Scientist: An aspartate sits among hydrophobic side chains on a helix of our target, a secreted Zn-dependent protease from Pseudoxanthomonas.

The target sequence is: MSVSTPSTEPGARAIVVDIQHELRWWREHYQQTGRGGFAQAEPTLKFAYDSYLLHPHERLHALWPDIHRRYALLPAHEQLGRAQAERIIAEVWQHIHGDAPTA

The starting minibinder, 90 residues long, is: SIIDLDDLSPDDAQSLRLIVRFLSAMRRGDRVKSLRDVVRRFSPAERAEYAPAIDDAIARAEMRFLAATPDGDLWEVRHRGRTFWVALLN

The predicted pose of the binder on its target:
Amino acid sequence: MSVSTPSTEPGARAIVVDIQHELRWWREHYQQTGRGGFAQAEPTLKFAYDSYLLHPHERLHALWPDIHRRYALLPAHEQLGRAQAERIIAEVWQHIHGDAPTA
Amino acid sequence: SIIDLDDLSPDDAQSLRLIVRFLSAMRRGDRVKSLRDVVRRFSPAERAEYAPAIDDAIARAEMRFLAATPDGDLWEVRHRGRTFWVALLN
């Protein structure tokens, strides 16, 4: 996975993701793996991409305190249980780094 | 995955570059409030560089601030039926 910045931008770094493309990939992934609950997971998937984009060069394990603090600020109906949320966030990190699931 | 801008249509890639330039200028404190303000400041060379994207980005791009941290700002950009999240890093 490569992290892209616009080549002509003076004086600033930018990282871009097509969030609708990513969410479509996850919807298909949930369907293909028999995993229900994409609609309930979608806010947490979005949050994971938000968190990644702001800290693209940091290891996830170092970010957990900040991630938990920010996650708790989401509307309550968008939150999942901590274990499920952590799993989803870790899966997003792994997907972005190019570790595609086998089969 | 993270976008490789070369995989977009040339117009989408150029529009995103223009939008990122605007968001960066706002973040720097250049007292710009719109894409028109940035384009108004363009040299002739800059206007030529972005010419295919200027009118469409001004007319159709939607930008929404999502978050600020000490390490950067996150924006949502909707343009031509696509939704991008753009991180501007320190």

How do they meet?

Colleague: All the structures and binding effects here are computed, not measured. The binder's third strand pairs backbone to backbone with the target from R13 to I19. Side chains from its second and third strands reach the target helix carrying that aspartate, D50, along with L53 and L54. The binder's N-terminal loop also lies against the target strand.

Scientist: Take R17→S with W85→Y. Binder R17, in the first helix, grazes target S7. W85, on the third strand, pairs with target V17 and rests against I19, K46, Y49, D50 and L53. Is this a better binder than the start?

Colleague: No, it's predicted to be poorer, so the start remains our baseline. No reliable pose emerges, which leaves no contacts to interpret, and neither swap can be blamed alone.

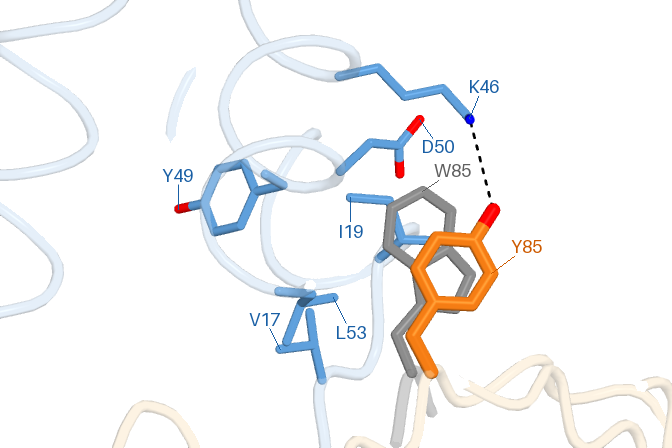
W85→Y, with the old side chain gray, the new one orange, and target residues including V17, D50 and L53 blue. These views use one predicted model apiece and draw its polar contacts as dashes; the discussion ignores those that don't recur across predictions.

Scientist: With W85→R alone, replacing that same broadly packed tryptophan, is binding tighter or looser?

Colleague: Much tighter in the prediction, and this becomes the baseline. R85 keeps the backbone hydrogen bond to target V17, lies against V17 and D50, and forms a salt bridge with D50. A long, positive side chain probably suits that carboxylate better than an uncharged ring does.

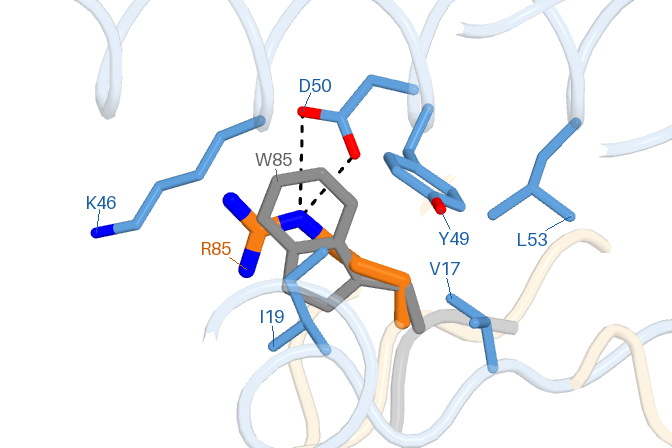
W85→R beside target V17, I19, D50 and L53.

Scientist: Binder Y50, in the third helix, has no lasting contact with the target. Does Y50→S strengthen binding?

Colleague: No, predicted binding weakens. Serine makes no lasting contact either, and an added contact between binder I3 and target V16 doesn't explain the decline. Perhaps the tyrosine supports the binder's own fold.

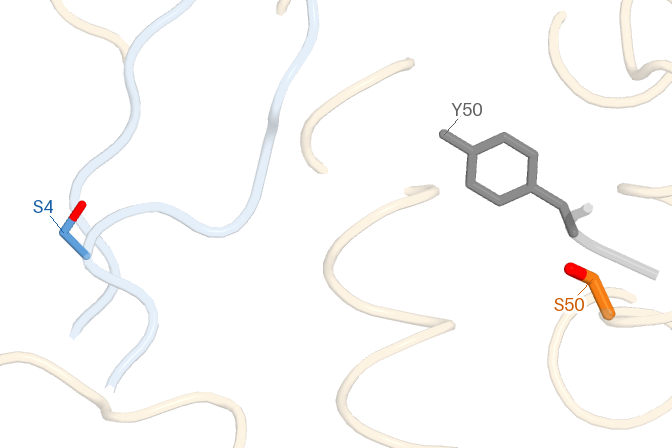
Y50→S, shown with target S4.

Scientist: F84, on the binder's third strand, sits against target V16 and D18. Would F84→L bind better or worse?

Colleague: Better, by the computation, so leucine joins the baseline. It touches the same pair, while binder I3 gains contact with target V16, V17 and D18. The smaller side chain may let the N-terminal loop settle against the target strand.

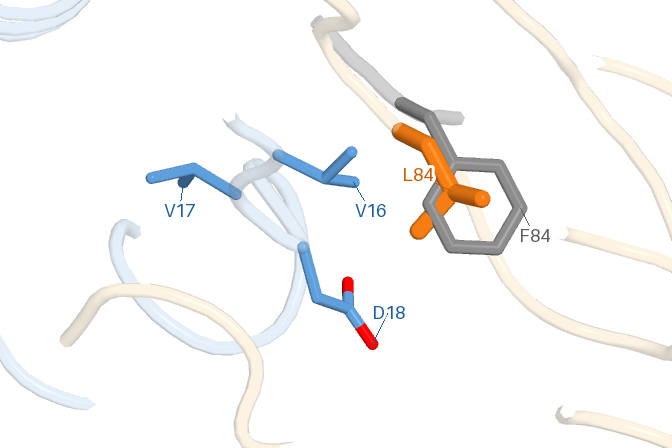
F84→L beside target V16, V17 and D18.

Scientist: Binder R85 now touches target I19 and L53 as well as bridging to D50. How does going back, R85→W, affect recognition?

Colleague: Modelled recognition suffers, so arginine stays. Tryptophan recovers its contacts with target K46 and Y49 but gives up the salt bridge, and binder R82 loses its packing against target D18. Charge pairing seems worth more here than broad coverage.

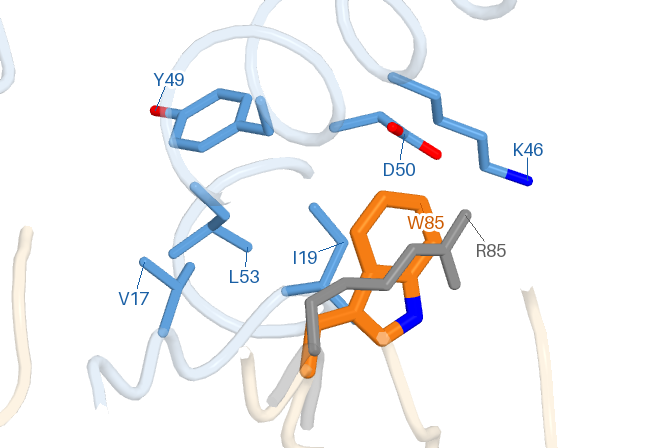
R85→W among target K46, Y49, D50 and L53.

Scientist: Binder A87, further along that strand, pairs with target I15 and touches L53. Does A87→V make a better binder?

Colleague: No, a far poorer one is predicted. Valine keeps both contacts, but others rearrange: binder R85 loses packing against target D50, and binder L89 leaves target P56. There may be room for only a methyl group, so that a branched side chain displaces its neighbours.

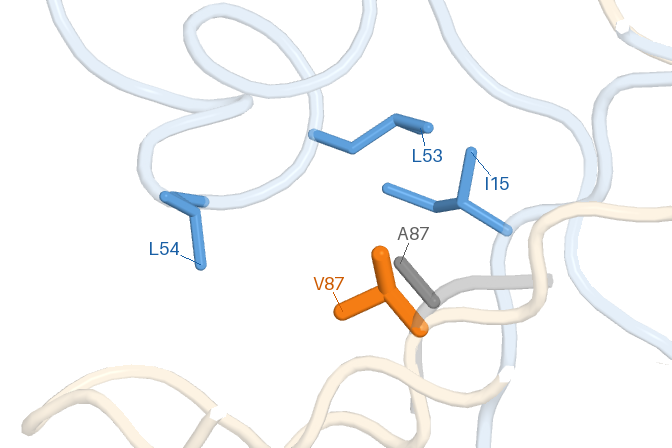
A87→V beside target I15, L53 and L54.

Scientist: D4, in the binder's N-terminal loop, only brushes target M1. Is the D4→S variant tighter or looser than the baseline?

Colleague: Looser, as modelled. Serine has no steady partner, binder I2 leaves target I15, and a salt bridge from binder R28 to target E9 disappears. The aspartate may help position the loop indirectly.

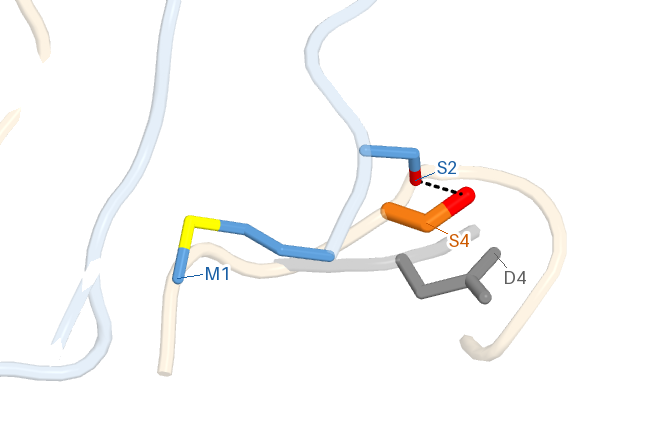
D4→S near target M1 and S2.

Scientist: Consider R21→P with R85→L. Binder R21, in the first helix, makes no regular target contact, while R85 bridges to target D50. Does the pair strengthen binding?

Colleague: No, binding is expected to be much weaker. Leucine touches target I19 and L53 but loses D50, and proline gains no partner. Losing the charge pair probably hurts, but proline can also disrupt a helix, and the effects aren't separated.

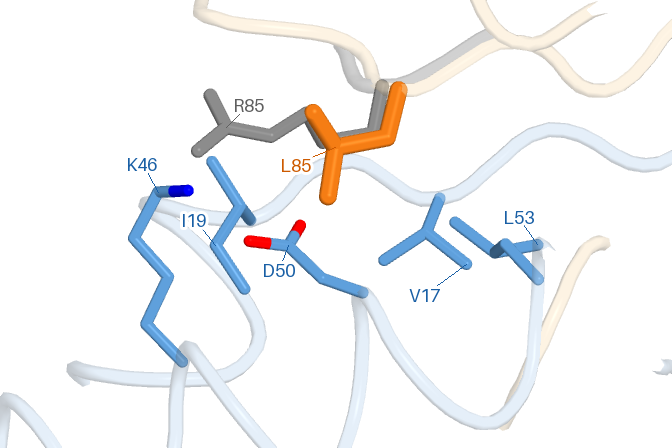
R85→L beside target I19, D50 and L53.

Scientist: Binder A67, on the first strand, has no steady partner, and L88, on the third, skims target R13 and A14. Would A67→S with L88→I bind better or worse?

Colleague: Better, the prediction says, and both enter the baseline. S67 still has no steady partner, and I88 skims the same residues. Binder R85 gains packing against target V17 while other contacts are lost, so the contacts offer no clear explanation, and neither swap can claim the credit.

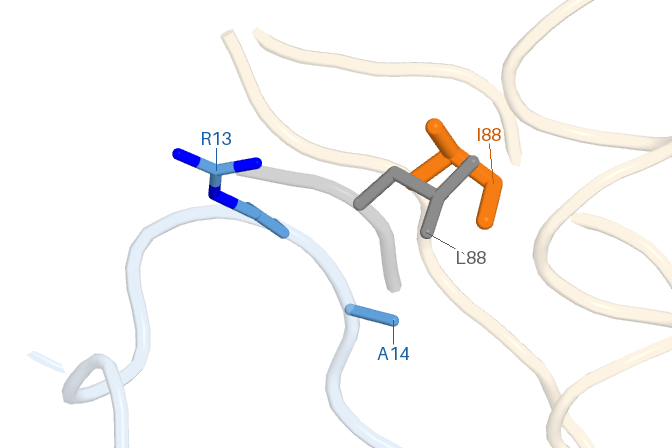
L88→I near target R13 and A14.

Scientist: Binder D73, on the second strand, grazes target L54. T83, on the third, pairs with target I19 and hydrogen-bonds to Q20. What do D73→E and T83→I do to recognition?

Colleague: Predicted recognition is essentially the same, so the baseline stands. E73 still grazes target L54, and I83 keeps the backbone pairing while trading the Q20 hydrogen bond for packing. That may be an even exchange, though the swaps could also offset each other.

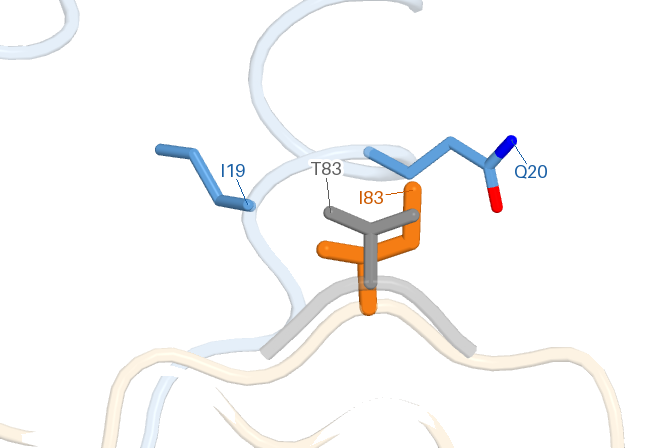
T83→I beside target I19 and Q20.

Scientist: L74, on the binder's second strand, nestles against target D50 and L53. Is the L74→H version a better binder?

Colleague: No, it's computed to be much poorer. Histidine hydrogen-bonds to the backbone of target D50 and reaches L54, but the binder shifts, and its L16 and T83 lose packing against the target strand. A rigid polar ring probably fits this spot less well than leucine.

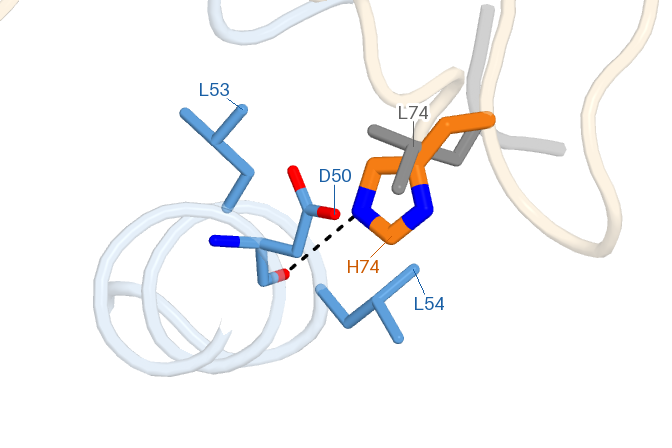
L74→H beside target D50, L53 and L54.

Scientist: Back at binder A87, whose methyl group meets target L53, is A87→W tighter or looser?

Colleague: Far looser in the model. Tryptophan touches target I15, L53 and L54 and hydrogen-bonds to the L53 backbone, yet binder I3 and R85 both lose packing against target V17. As with valine, extra bulk seems to disturb the surrounding fit.

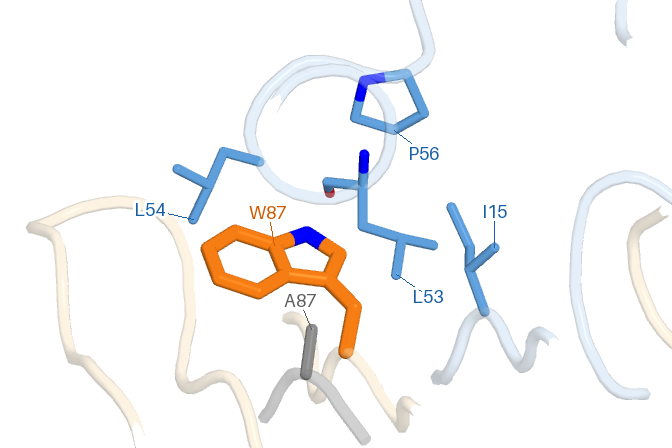
A87→W among target I15, L53, L54 and P56.

Scientist: Binder R85 bridges to target D50, and its neighbour V86 rests on target V16. Does R85→W with V86→A strengthen binding?

Colleague: No, predicted binding stays about the same, and the baseline holds. Tryptophan again spreads across the target helix without the salt bridge, and alanine hardly reaches target I15 and V16. Since R85→W alone is unfavorable on an earlier baseline, something probably compensates, perhaps the smaller neighbour or a new salt bridge between binder R21 and target E9.

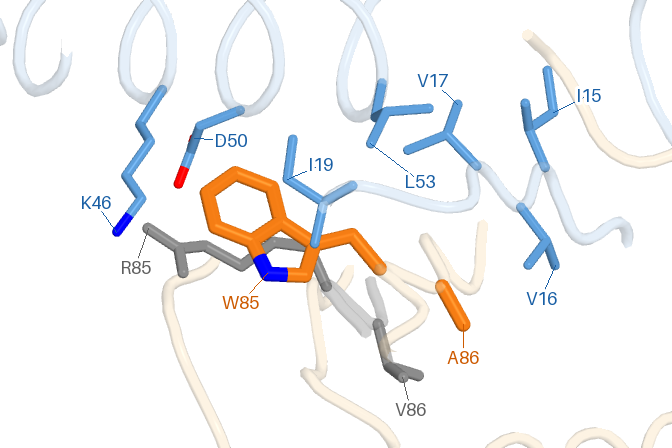
R85→W and V86→A with target V16, V17, D50 and L53.

Scientist: T69, on the binder's first strand, just brushes target L54. Would T69→S bind better or worse?

Colleague: Neither, it's predicted to be about level, so threonine stays. Serine lies against target L54 and hydrogen-bonds to its backbone, but binder L89 loses that same residue. The gains and losses may cancel.

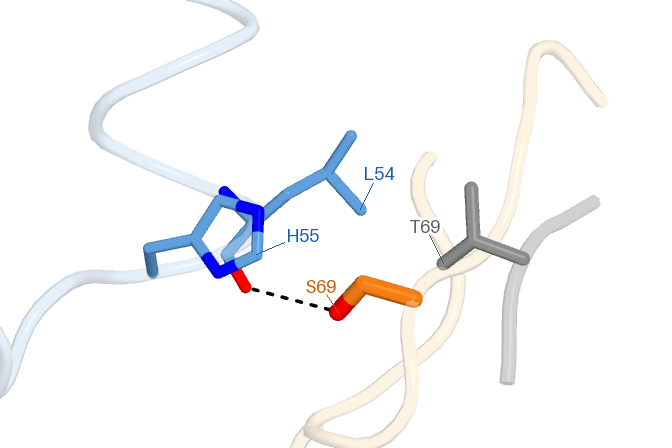
T69→S near target L54 and H55.

Scientist: How does recognition respond to L74→Y, replacing the leucine that touches target D50 and L53?

Colleague: It suffers greatly in the prediction. Tyrosine keeps those contacts, hydrogen-bonds to target D50 and reaches L54, while binder I3 and R85 lose packing against target V17. As with histidine, a new hydrogen bond apparently can't pay for accommodating a ring.

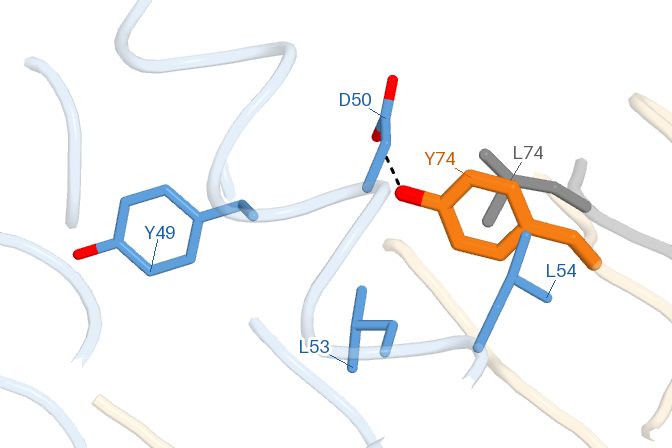
L74→Y among target Y49, D50, L53 and L54.

Scientist: Binder L84 touches target V16 and D18, and binder V86 also meets V16. Does L84→S with V86→M give a better binder?

Colleague: No, a poorer one is expected. Methionine keeps the contact with target V16, but serine only skims the target strand. Lost hydrophobic cover at binder position 84 is a plausible cause, though methionine may contribute.

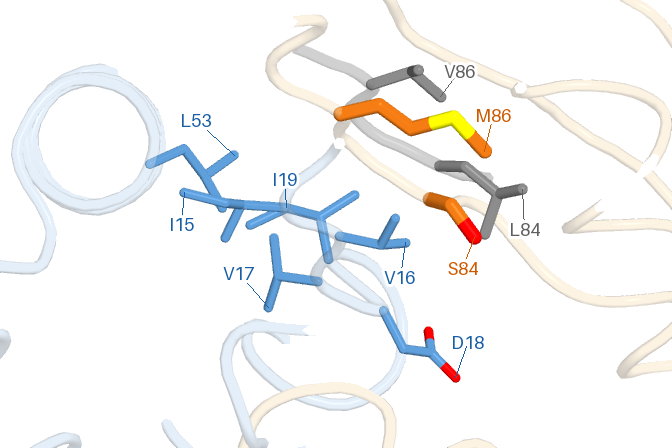
L84→S and V86→M along target I15 to I19.

Scientist: Which design ranks highest overall?

Colleague: The baseline carrying A67→S, F84→L, W85→R and L88→I, which is predicted to bind far better than the start, with a confidently modelled interface.

Its sequence is: SIIDLDDLSPDDAQSLRLIVRFLSAMRRGDRVKSLRDVVRRFSPAERAEYAPAIDDAIARAEMRFLSATPDGDLWEVRHRGRTLRVAILN

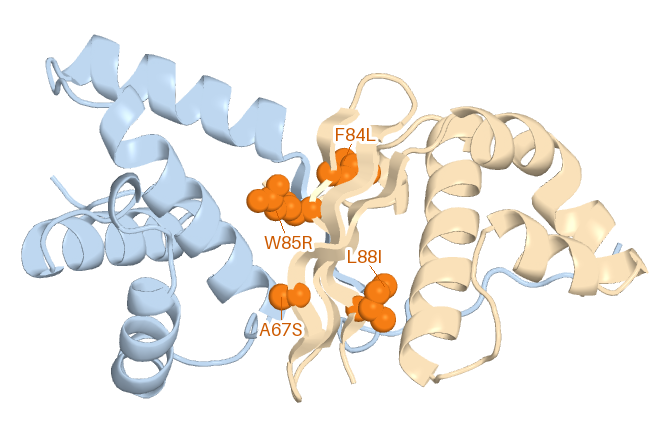
The whole final complex, with the target pale blue, the binder pale orange, and side chains that differ from the start as orange spheres.

Scientist: So what does this target want from a binder?

Colleague: The predictions favor a strand that pairs with the target backbone through binder positions 83, 85, 87 and 89, supported by hydrophobic I2 and I3 in the binder's loop and a salt bridge from binder R82 to target D18. At 85 they favor arginine facing target D50, although tryptophan draws level when combined with V86→A. They prefer leucine to phenylalanine at 84, over target V16, and they favor leucine at 74 and a small alanine at 87, both against target L53.

They disfavor bulk at 87 and polar rings at 74, even when these add hydrogen bonds. They also argue against trimming binder D4 or Y50 to serine, however little those residues touch the target.